Designing a minibinder against Enhancer of yellow 2 transcription factor

The target was Enhancer of yellow 2 transcription factor.

Target sequence: MSQEYDAKINLHLDINHGLDRVTELVQTRLIECGWRDQVRLACRKAITENEKHIPTVDELIATVTPKARSMVPDSVKRELLHELESILINVDKFGYSKSF

Starting binder sequence: MSIEERRKEVARRIAEEFIKELLEAMRDAVEELAEKRGEDSEEALERALRLIEKAFEDEFGKLSQ

In silico complex, binder last:
Amino acid sequence: MSQEYDAKINLHLDINHGLDRVTELVQTRLIECGWRDQVRLACRKAITENEKHIPTVDELIATVTPKARSMVPDSVKRELLHELESILINVDKFGYSKSF
Amino acid sequence: MSIEERRKEVARRIAEEFIKELLEAMRDAVEELAEKRGEDSEEALERALRLIEKAFEDEFGKLSQ
Repeated sequence: MSQEYDAKINLHLDINHGLDRVTELVQTRLIECGWRDQVRLACRKAITENEKHIPTVDELIATVTPKARSMVPDSVKRELLHELESILINVDKFGYSKSF
Repeated sequence: MSIEERRKEVARRIAEEFIKELLEAMRDAVEELAEKRGEDSEEALERALRLIEKAFEDEFGKLSQ
């Protein structure tokens, strides 16, 4: 009983560590690849593209969000998938019974 | 909690971090547009957040086929 409870606590702590690493990975990789600056450039272009029309916030978001999502490098996406798989592999390790 | 629920939780955390980074990258532009249009900057930022969140929720819906 206490060992089963301890296993649940350890599994929860491992998931939280994986989620923290995902957070750091997103922040670090997007900064390193210049994604923020590319998004800022896309915003500037959307605002200045038509000198006679000041876009609404809705128009800015609709224009920039799909571009920003497409600008995420494939290498960053692959790293995120790898981290997701690592979290799930750790769940399997803790869920596997050795009750032989 | 099922493995599918755990996968969705991690995917939601990833989406939340992208939403935060996107809003931060767009903050100055949203504030500039609000100022030029005579609108409140804080209300404009809240609206931008909701619009970005809605775009990412649609992607989550497709993931749960």

All structures were computer models, and all effects on binding were predicted from them rather than measured.

1. Predicted affinity for the target after R6K+L22F+E59Q was about unchanged. In the binder's first helix, Phe22 kept leucine's contacts with target Trp35, Val39 and Thr65 and added Val64 and Ala68. Binder Lys6 traded target Leu11 for Leu88, while Gln59, in the binder's second helix, gave up a salt bridge to target Arg69. Gains and losses may have cancelled, and the starting design remained the incumbent.

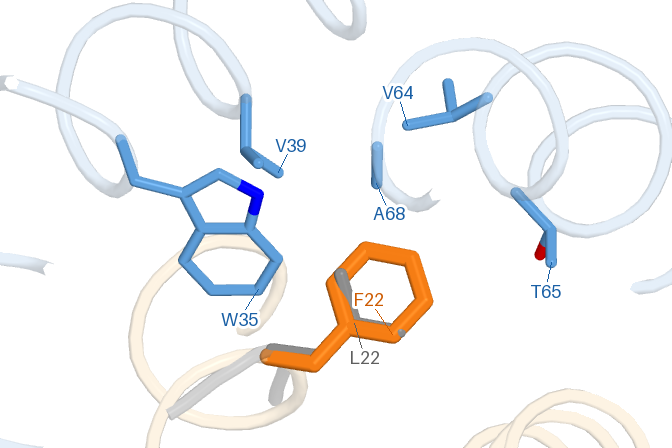
L22F beside target Trp35, Val39, Val64, Thr65 and Ala68, with the old side chain gray, the new one orange and target residues blue. The close-ups each come from a single predicted structure, whose polar contacts are dashed; the text counts only contacts that most of the models share.

2. I3Y+E4K+R6Y was predicted to make the binder more potent at binding the target than the incumbent. Binder Ile3 had only grazed target Leu88 and Asp92, whereas Tyr3 lay against both and against Val91. Binder Tyr6 kept arginine's contact with target Val91 and met Ile15 in place of Leu11. Binder position 4 had no lasting contact before or after, so the broad rings covering this largely nonpolar patch were the likelier cause. The variant became the incumbent.

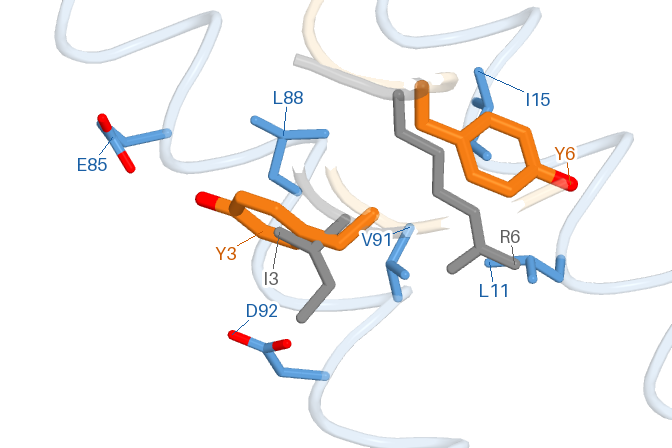
R6Y and I3Y with target Leu11, Ile15, Leu88, Val91 and Asp92.

3. The F18M+A29I+F56Q variant was expected to bind less tightly than the incumbent. Binder Met18 retained target Val26 and Leu30 but lost Val72 and Leu80, and binder Gln56 no longer rested on target Arg69. Binder Ile29 extended alanine's contact with target Cys43 to Arg40 and Arg44, yet this apparently did not compensate for removing the aromatic rings.

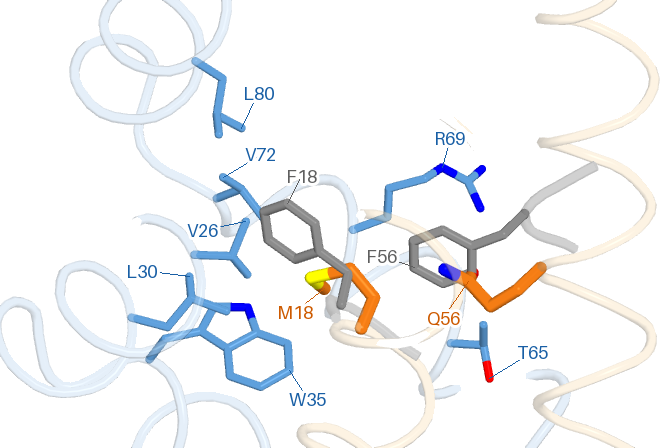
F18M and F56Q with target Val26, Leu30, Arg69, Val72 and Leu80.

4. V10M+E21W+A25Q had a roughly neutral influence on modelled binding. Binder Met10 added target Ile15 and Leu88 to valine's contacts, and binder Gln25 left target Val39 to touch Arg36 and hydrogen-bond to Arg40. Binder Trp21 spread over target Gln27, Leu30, Ile31 and Trp35 but forfeited the salt bridge to Arg36, which may have offset the wider coverage. The changes were not kept.

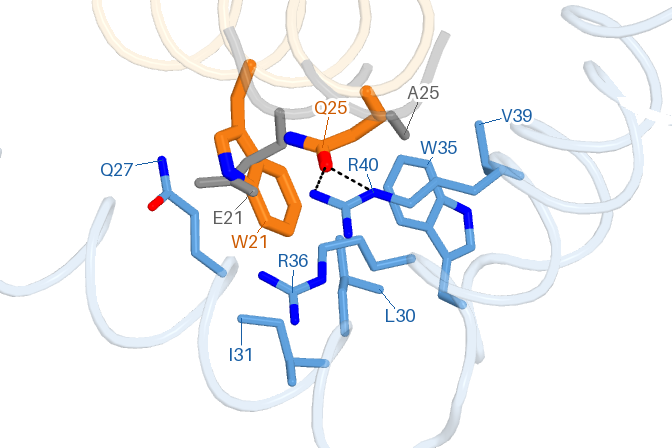
E21W and A25Q with target Gln27, Leu30, Trp35, Arg36 and Arg40.

5. Grafting K4S+A29G+D58P onto the incumbent left its predicted grip about the same. Binder positions 4 and 58 made no steady contact in either form. Binder Gly29 lost alanine's contact with target Cys43 and only brushed Ile47 and Leu60. Glycine and proline usually destabilize helices, but no clear penalty appeared here. The incumbent stood.

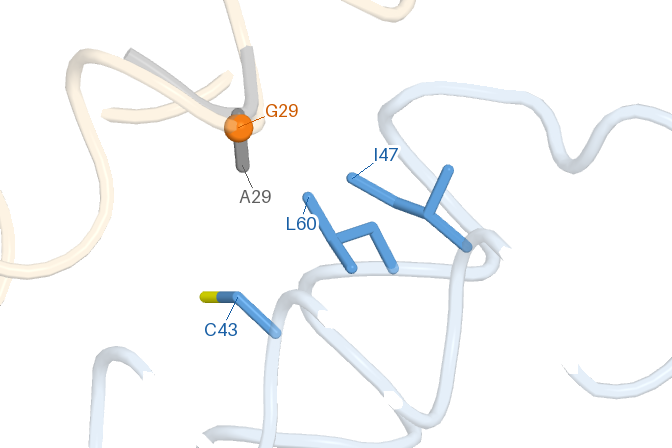
A29G with target Cys43, Ile47 and Leu60.

6. With Y3K+R7L+E59D, affinity was predicted to decrease. Binder Lys3 held target Leu88 but lost Val91 and Asp92, and binder Leu7 touched target Leu88 without reaching Leu84 as arginine had. Binder Asp59 preserved the salt bridge to target Arg69, though not the accompanying packing. Thinner coverage near the binder's N terminus was a plausible cause.

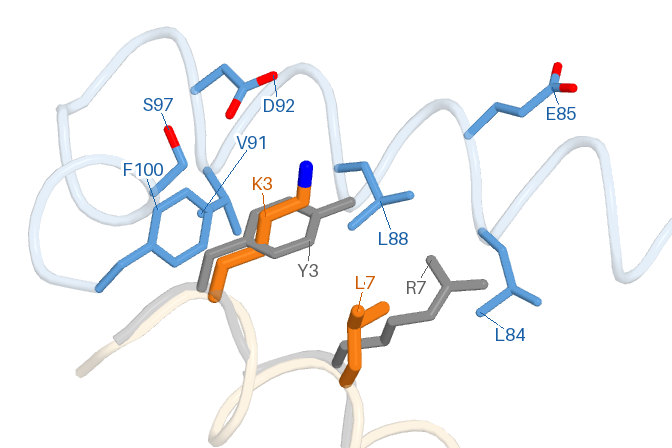
Y3K and R7L with target Leu84, Leu88, Val91 and Asp92.

7. Computed affinity after Y3N+Y6H+L51T was reduced. Binder Asn3 replaced tyrosine's broad contact with a hydrogen bond to target Asp92, and binder His6 kept target Val91 but lost Ile15. In the second helix, binder Thr51 stayed against target Ile61 and hydrogen-bonded to Asp58. The new hydrogen bonds, which must compete with water, seemed a poor exchange for nonpolar contact.

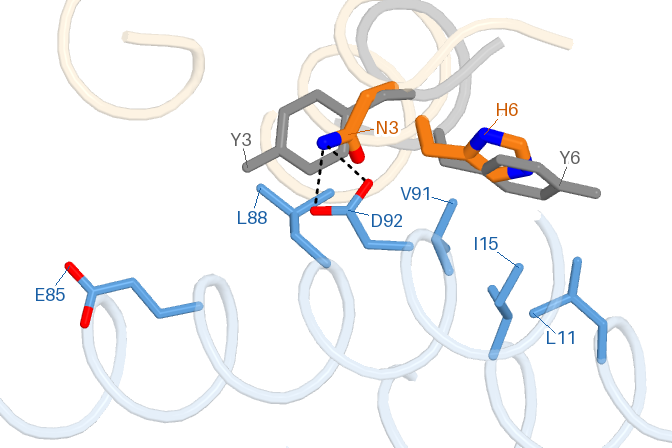
Y6H and Y3N with target Ile15, Leu88, Val91 and Asp92.

8. R7L+V10L+F18M was predicted to render the binder far less potent at binding than the incumbent. Binder Met18 merely skimmed target Val26 and Val72, where phenylalanine had nestled among these, Leu30 and Leu80. Binder Leu7 again lost target Leu84, whereas binder Leu10 kept valine's partners. The distant salt bridge from binder Glu32 to target Arg44 also vanished. A flexible methionine probably filled the hydrophobic pocket less well than a ring, although its share of the loss was not isolated.

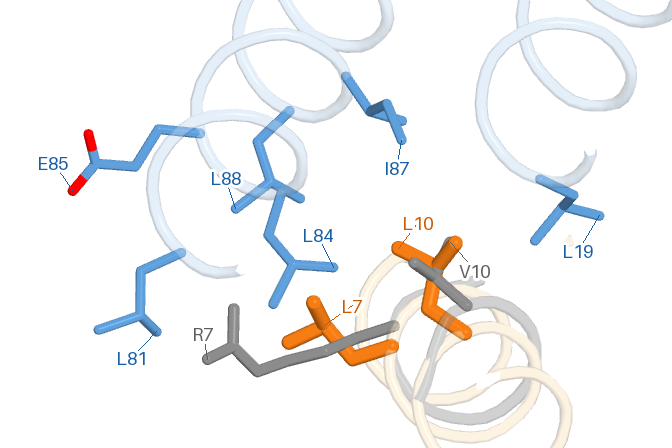
V10L and R7L with target Leu19, Leu84, Ile87 and Leu88.

9. The Y3I+R7K+R13K variant was expected to bind less tightly than the incumbent. Returning binder position 3 to isoleucine removed contacts with target Val91 and Asp92. Binder Lys7 lost target Leu88 and scarcely reached Leu84, while binder Lys13 kept target Leu19 and added Thr23. Both lysines preserved the positive charge, which suggested that side-chain shape and size lay behind the decline.

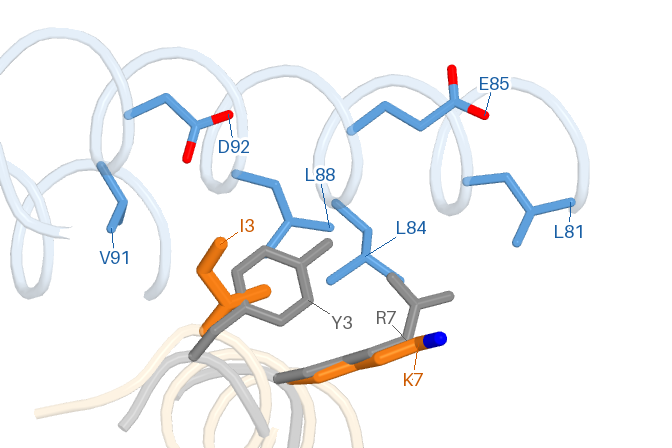
Y3I and R7K with target Leu84, Leu88, Val91 and Asp92.

10. R7Y+E17L+F56E disfavored modelled binding. Binder Tyr7 lost target Leu84, binder Leu17 added target Gln27 to glutamate's contacts with Thr23 and Val26, and binder Glu56 replaced ring packing against target Arg69 with a salt bridge. Elsewhere, binder Phe18 shifted from target Leu30 and Val72 toward Trp35 and Arg69, and binder Val10 lost target Ile87. Disturbed hydrophobic packing may have outweighed the new charge pair.

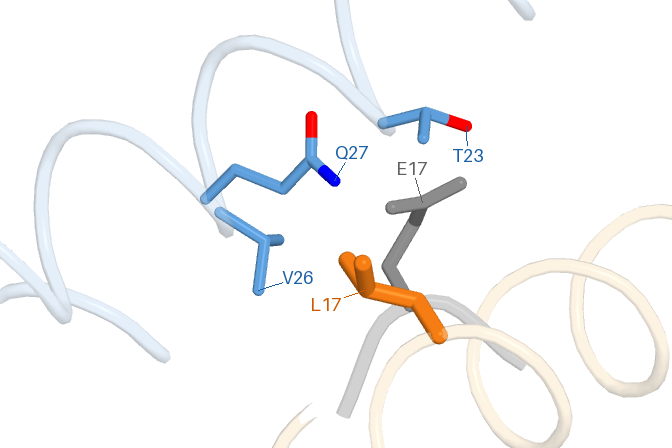
E17L with target Thr23, Val26 and Gln27.

11. Grafting E17R+L22M+E32H onto the incumbent loosened its predicted grip. Binder Arg17 exchanged target Thr23 for Gln27, and binder Met22 gave up target Val39 while gaining Val64 and Ala68. Binder His32 leaned on target Ile47 instead of pairing with Arg44. Histidine cannot supply glutamate's negative charge, so the missing salt bridge was one reasonable explanation.

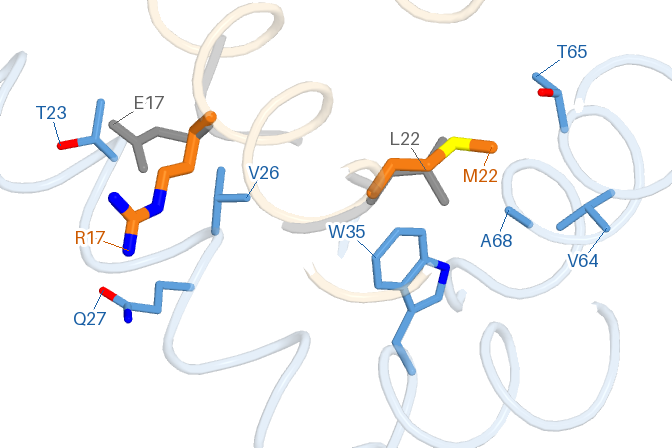
L22M and E17R with target Thr23, Gln27, Trp35, Val64 and Ala68.

12. With Y3F+E17L+E32H, affinity was expected to fall. Binder Phe3, lacking only tyrosine's hydroxyl, stayed on target Asp92 but lost Leu88 and Val91. Binder Leu17 kept glutamate's partners, and binder His32 again traded the salt bridge with target Arg44 for contact with Ile47. The hydroxyl may have helped to seat the ring, but the lost charge pair could equally have been responsible.

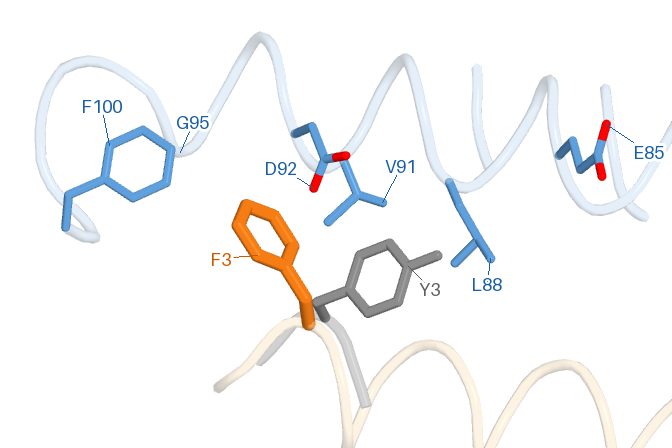
Y3F with target Leu88, Val91 and Asp92.

13. Predicted affinity after A15I+E17Q+L33I was improved. Binder Ile33 kept leucine's contacts with target Ile47, Pro55 and Leu60 and added Thr56, perhaps because its branching suited that loop. Binder Gln17 retained target Thr23 and Val26 and gained Gln27, although leucine and arginine had also reached that residue in weaker variants. Binder position 15 remained without a steady contact. No single change could be credited, and all three passed into the new incumbent.

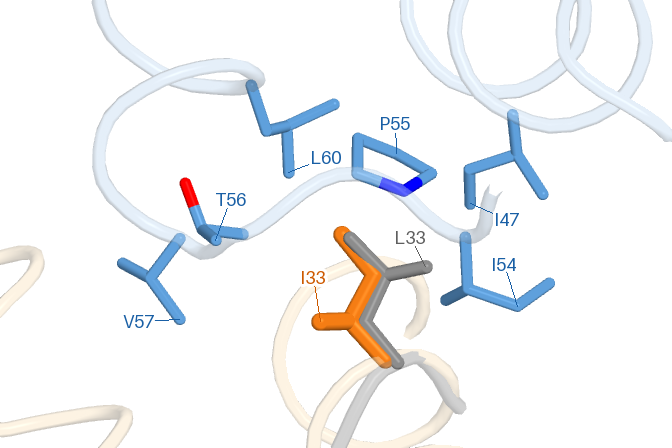
L33I with target Ile47, Pro55, Thr56 and Leu60.

14. F18I+E21T+M26S was predicted to leave the binder far less potent at binding than the new incumbent. Binder Ile18 kept target Val72 and met Trp35 but lost Val26, Leu30 and Leu80. Binder Thr21 could not form the salt bridge to target Arg36. Binder Met26 had lain among target Cys43, Leu60, Ile61 and Val64, a pocket that the small, polar serine hardly entered. Together the changes probably hollowed out the middle of the interface.

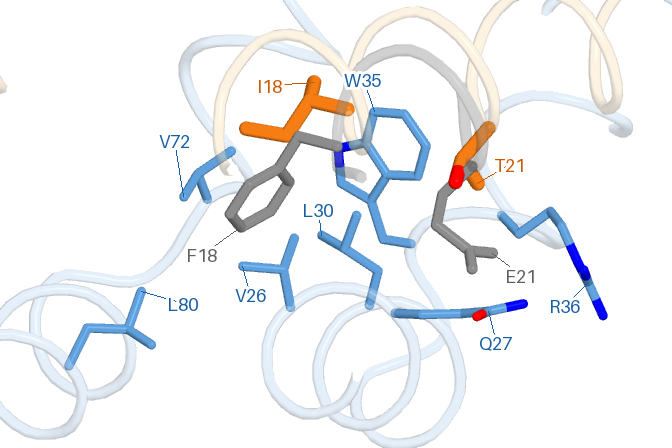
E21T and F18I with target Val26, Leu30, Trp35, Arg36, Val72 and Leu80.

15. The I14V+E32T+A44K variant was expected to bind far less tightly than the incumbent. Binder Val14 kept target Val22 but exchanged Leu84 for Val26 and Leu80, and binder Lys44 settled against target Val57, which alanine had only grazed. Binder Thr32 lost the salt bridge to target Arg44, and binder Tyr3 and Tyr6 both slipped off target Val91. These losses may have added up, though the contacts did not clearly explain so large a drop.

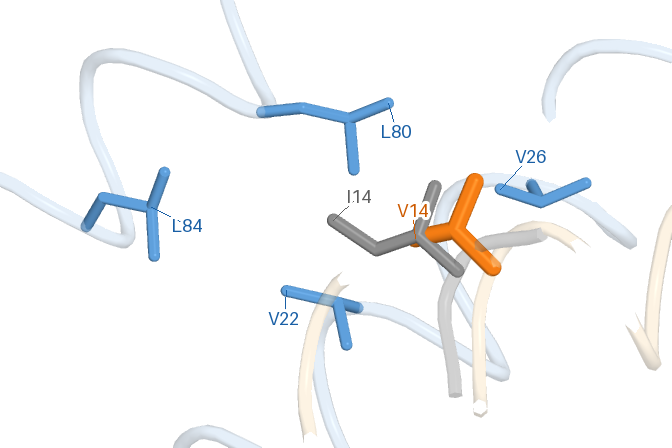
I14V with target Val22, Val26, Leu80 and Leu84.

16. R13S+L22H+A25G disfavored predicted binding. Binder Ser13 exchanged contact with target Leu19 for a hydrogen bond to Thr23. Binder His22 kept leucine's neighbors and hydrogen-bonded to target Thr65, while binder Gly25 had only a glancing contact with target Val39, where alanine had rested. A polar ring in nonpolar surroundings, lost packing and a more flexible helix could each have contributed.

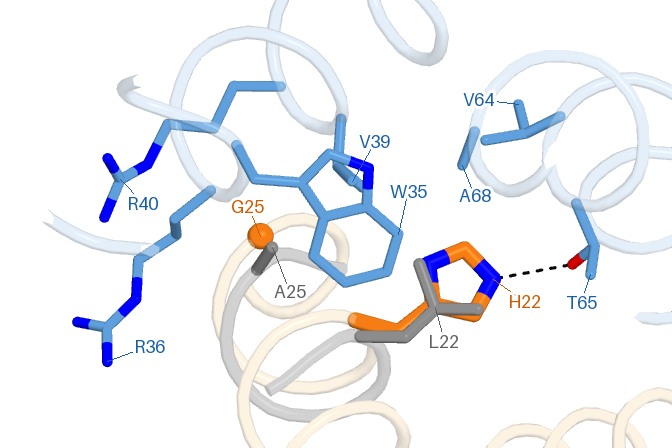
L22H and A25G with target Trp35, Arg36, Val39 and Thr65.

17. Grafting R7M+Q17N+L51A onto the incumbent greatly loosened its modelled grip. Binder Met7 lost target Leu84, the shorter binder Asn17 reached target Thr23 but not Val26 or Gln27, and binder Ala51 held target Ile61 but not Val57 or Asp58. Each new side chain was smaller than the old, so the loss probably reflected reduced reach at several sites.

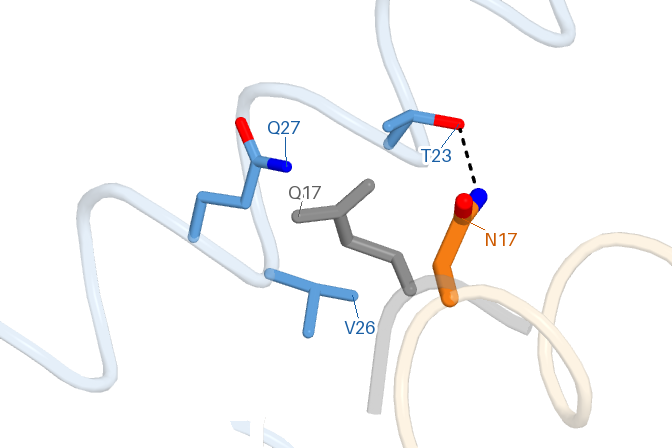
Q17N with target Thr23, Val26 and Gln27.

The best design was variant 13, which carried I3Y+E4K+R6Y+A15I+E17Q+L33I and was predicted to bind far better than the starting design.

Final binder sequence: MSYKEYRKEVARRIIEQFIKELLEAMRDAVEEIAEKRGEDSEEALERALRLIEKAFEDEFGKLSQ

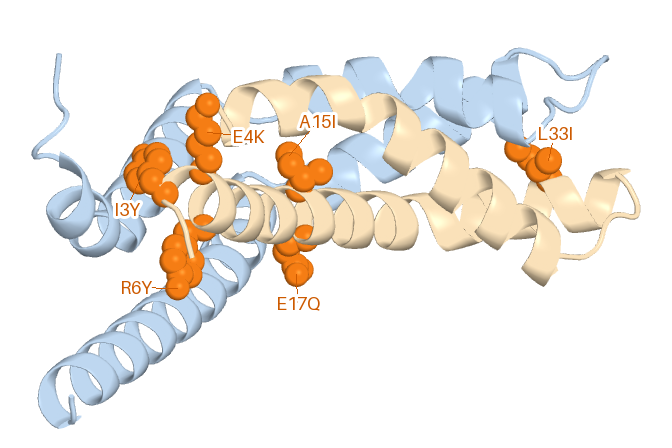
The final complex, with the target pale blue, the binder pale orange and the side chains that differ from the start as orange spheres.

The predictions favored a long first helix with well-fitted hydrophobic contacts along its length. At the binder's N terminus, they favored Tyr3 and Tyr6 over the patch formed by target Ile15, Leu88 and Val91, with binder Arg7 stretching across target Leu84 and Leu88. In the middle, the best design used an aromatic binder Phe18 against target Val26, Leu30, Val72 and Leu80, a nonpolar binder Leu22 against target Trp35, and a long binder Met26 against target Cys43 and Leu60. Binder Gln17 spanned target Thr23 to Gln27, binder Ile33 met the target loop at Pro55 and Thr56, and Leu51 of the binder's second helix covered target Val57 and Ile61. Acidic binder residues Glu21, Glu32 and Glu59 paired with target Arg36, Arg44 and Arg69, respectively.

Because changes always came in groups, these preferences were inferences. Every variant that replaced binder Tyr3, Arg7, Phe18, Glu32 or Leu51 was predicted to bind more weakly, whereas added bulk at binder positions 10, 21, 22 and 25 was sometimes tolerated but brought no clear gain. The predictions weighed against shrinking well-packed side chains, trading nonpolar contact for isolated hydrogen bonds, and removing the negative charge opposite target Arg44.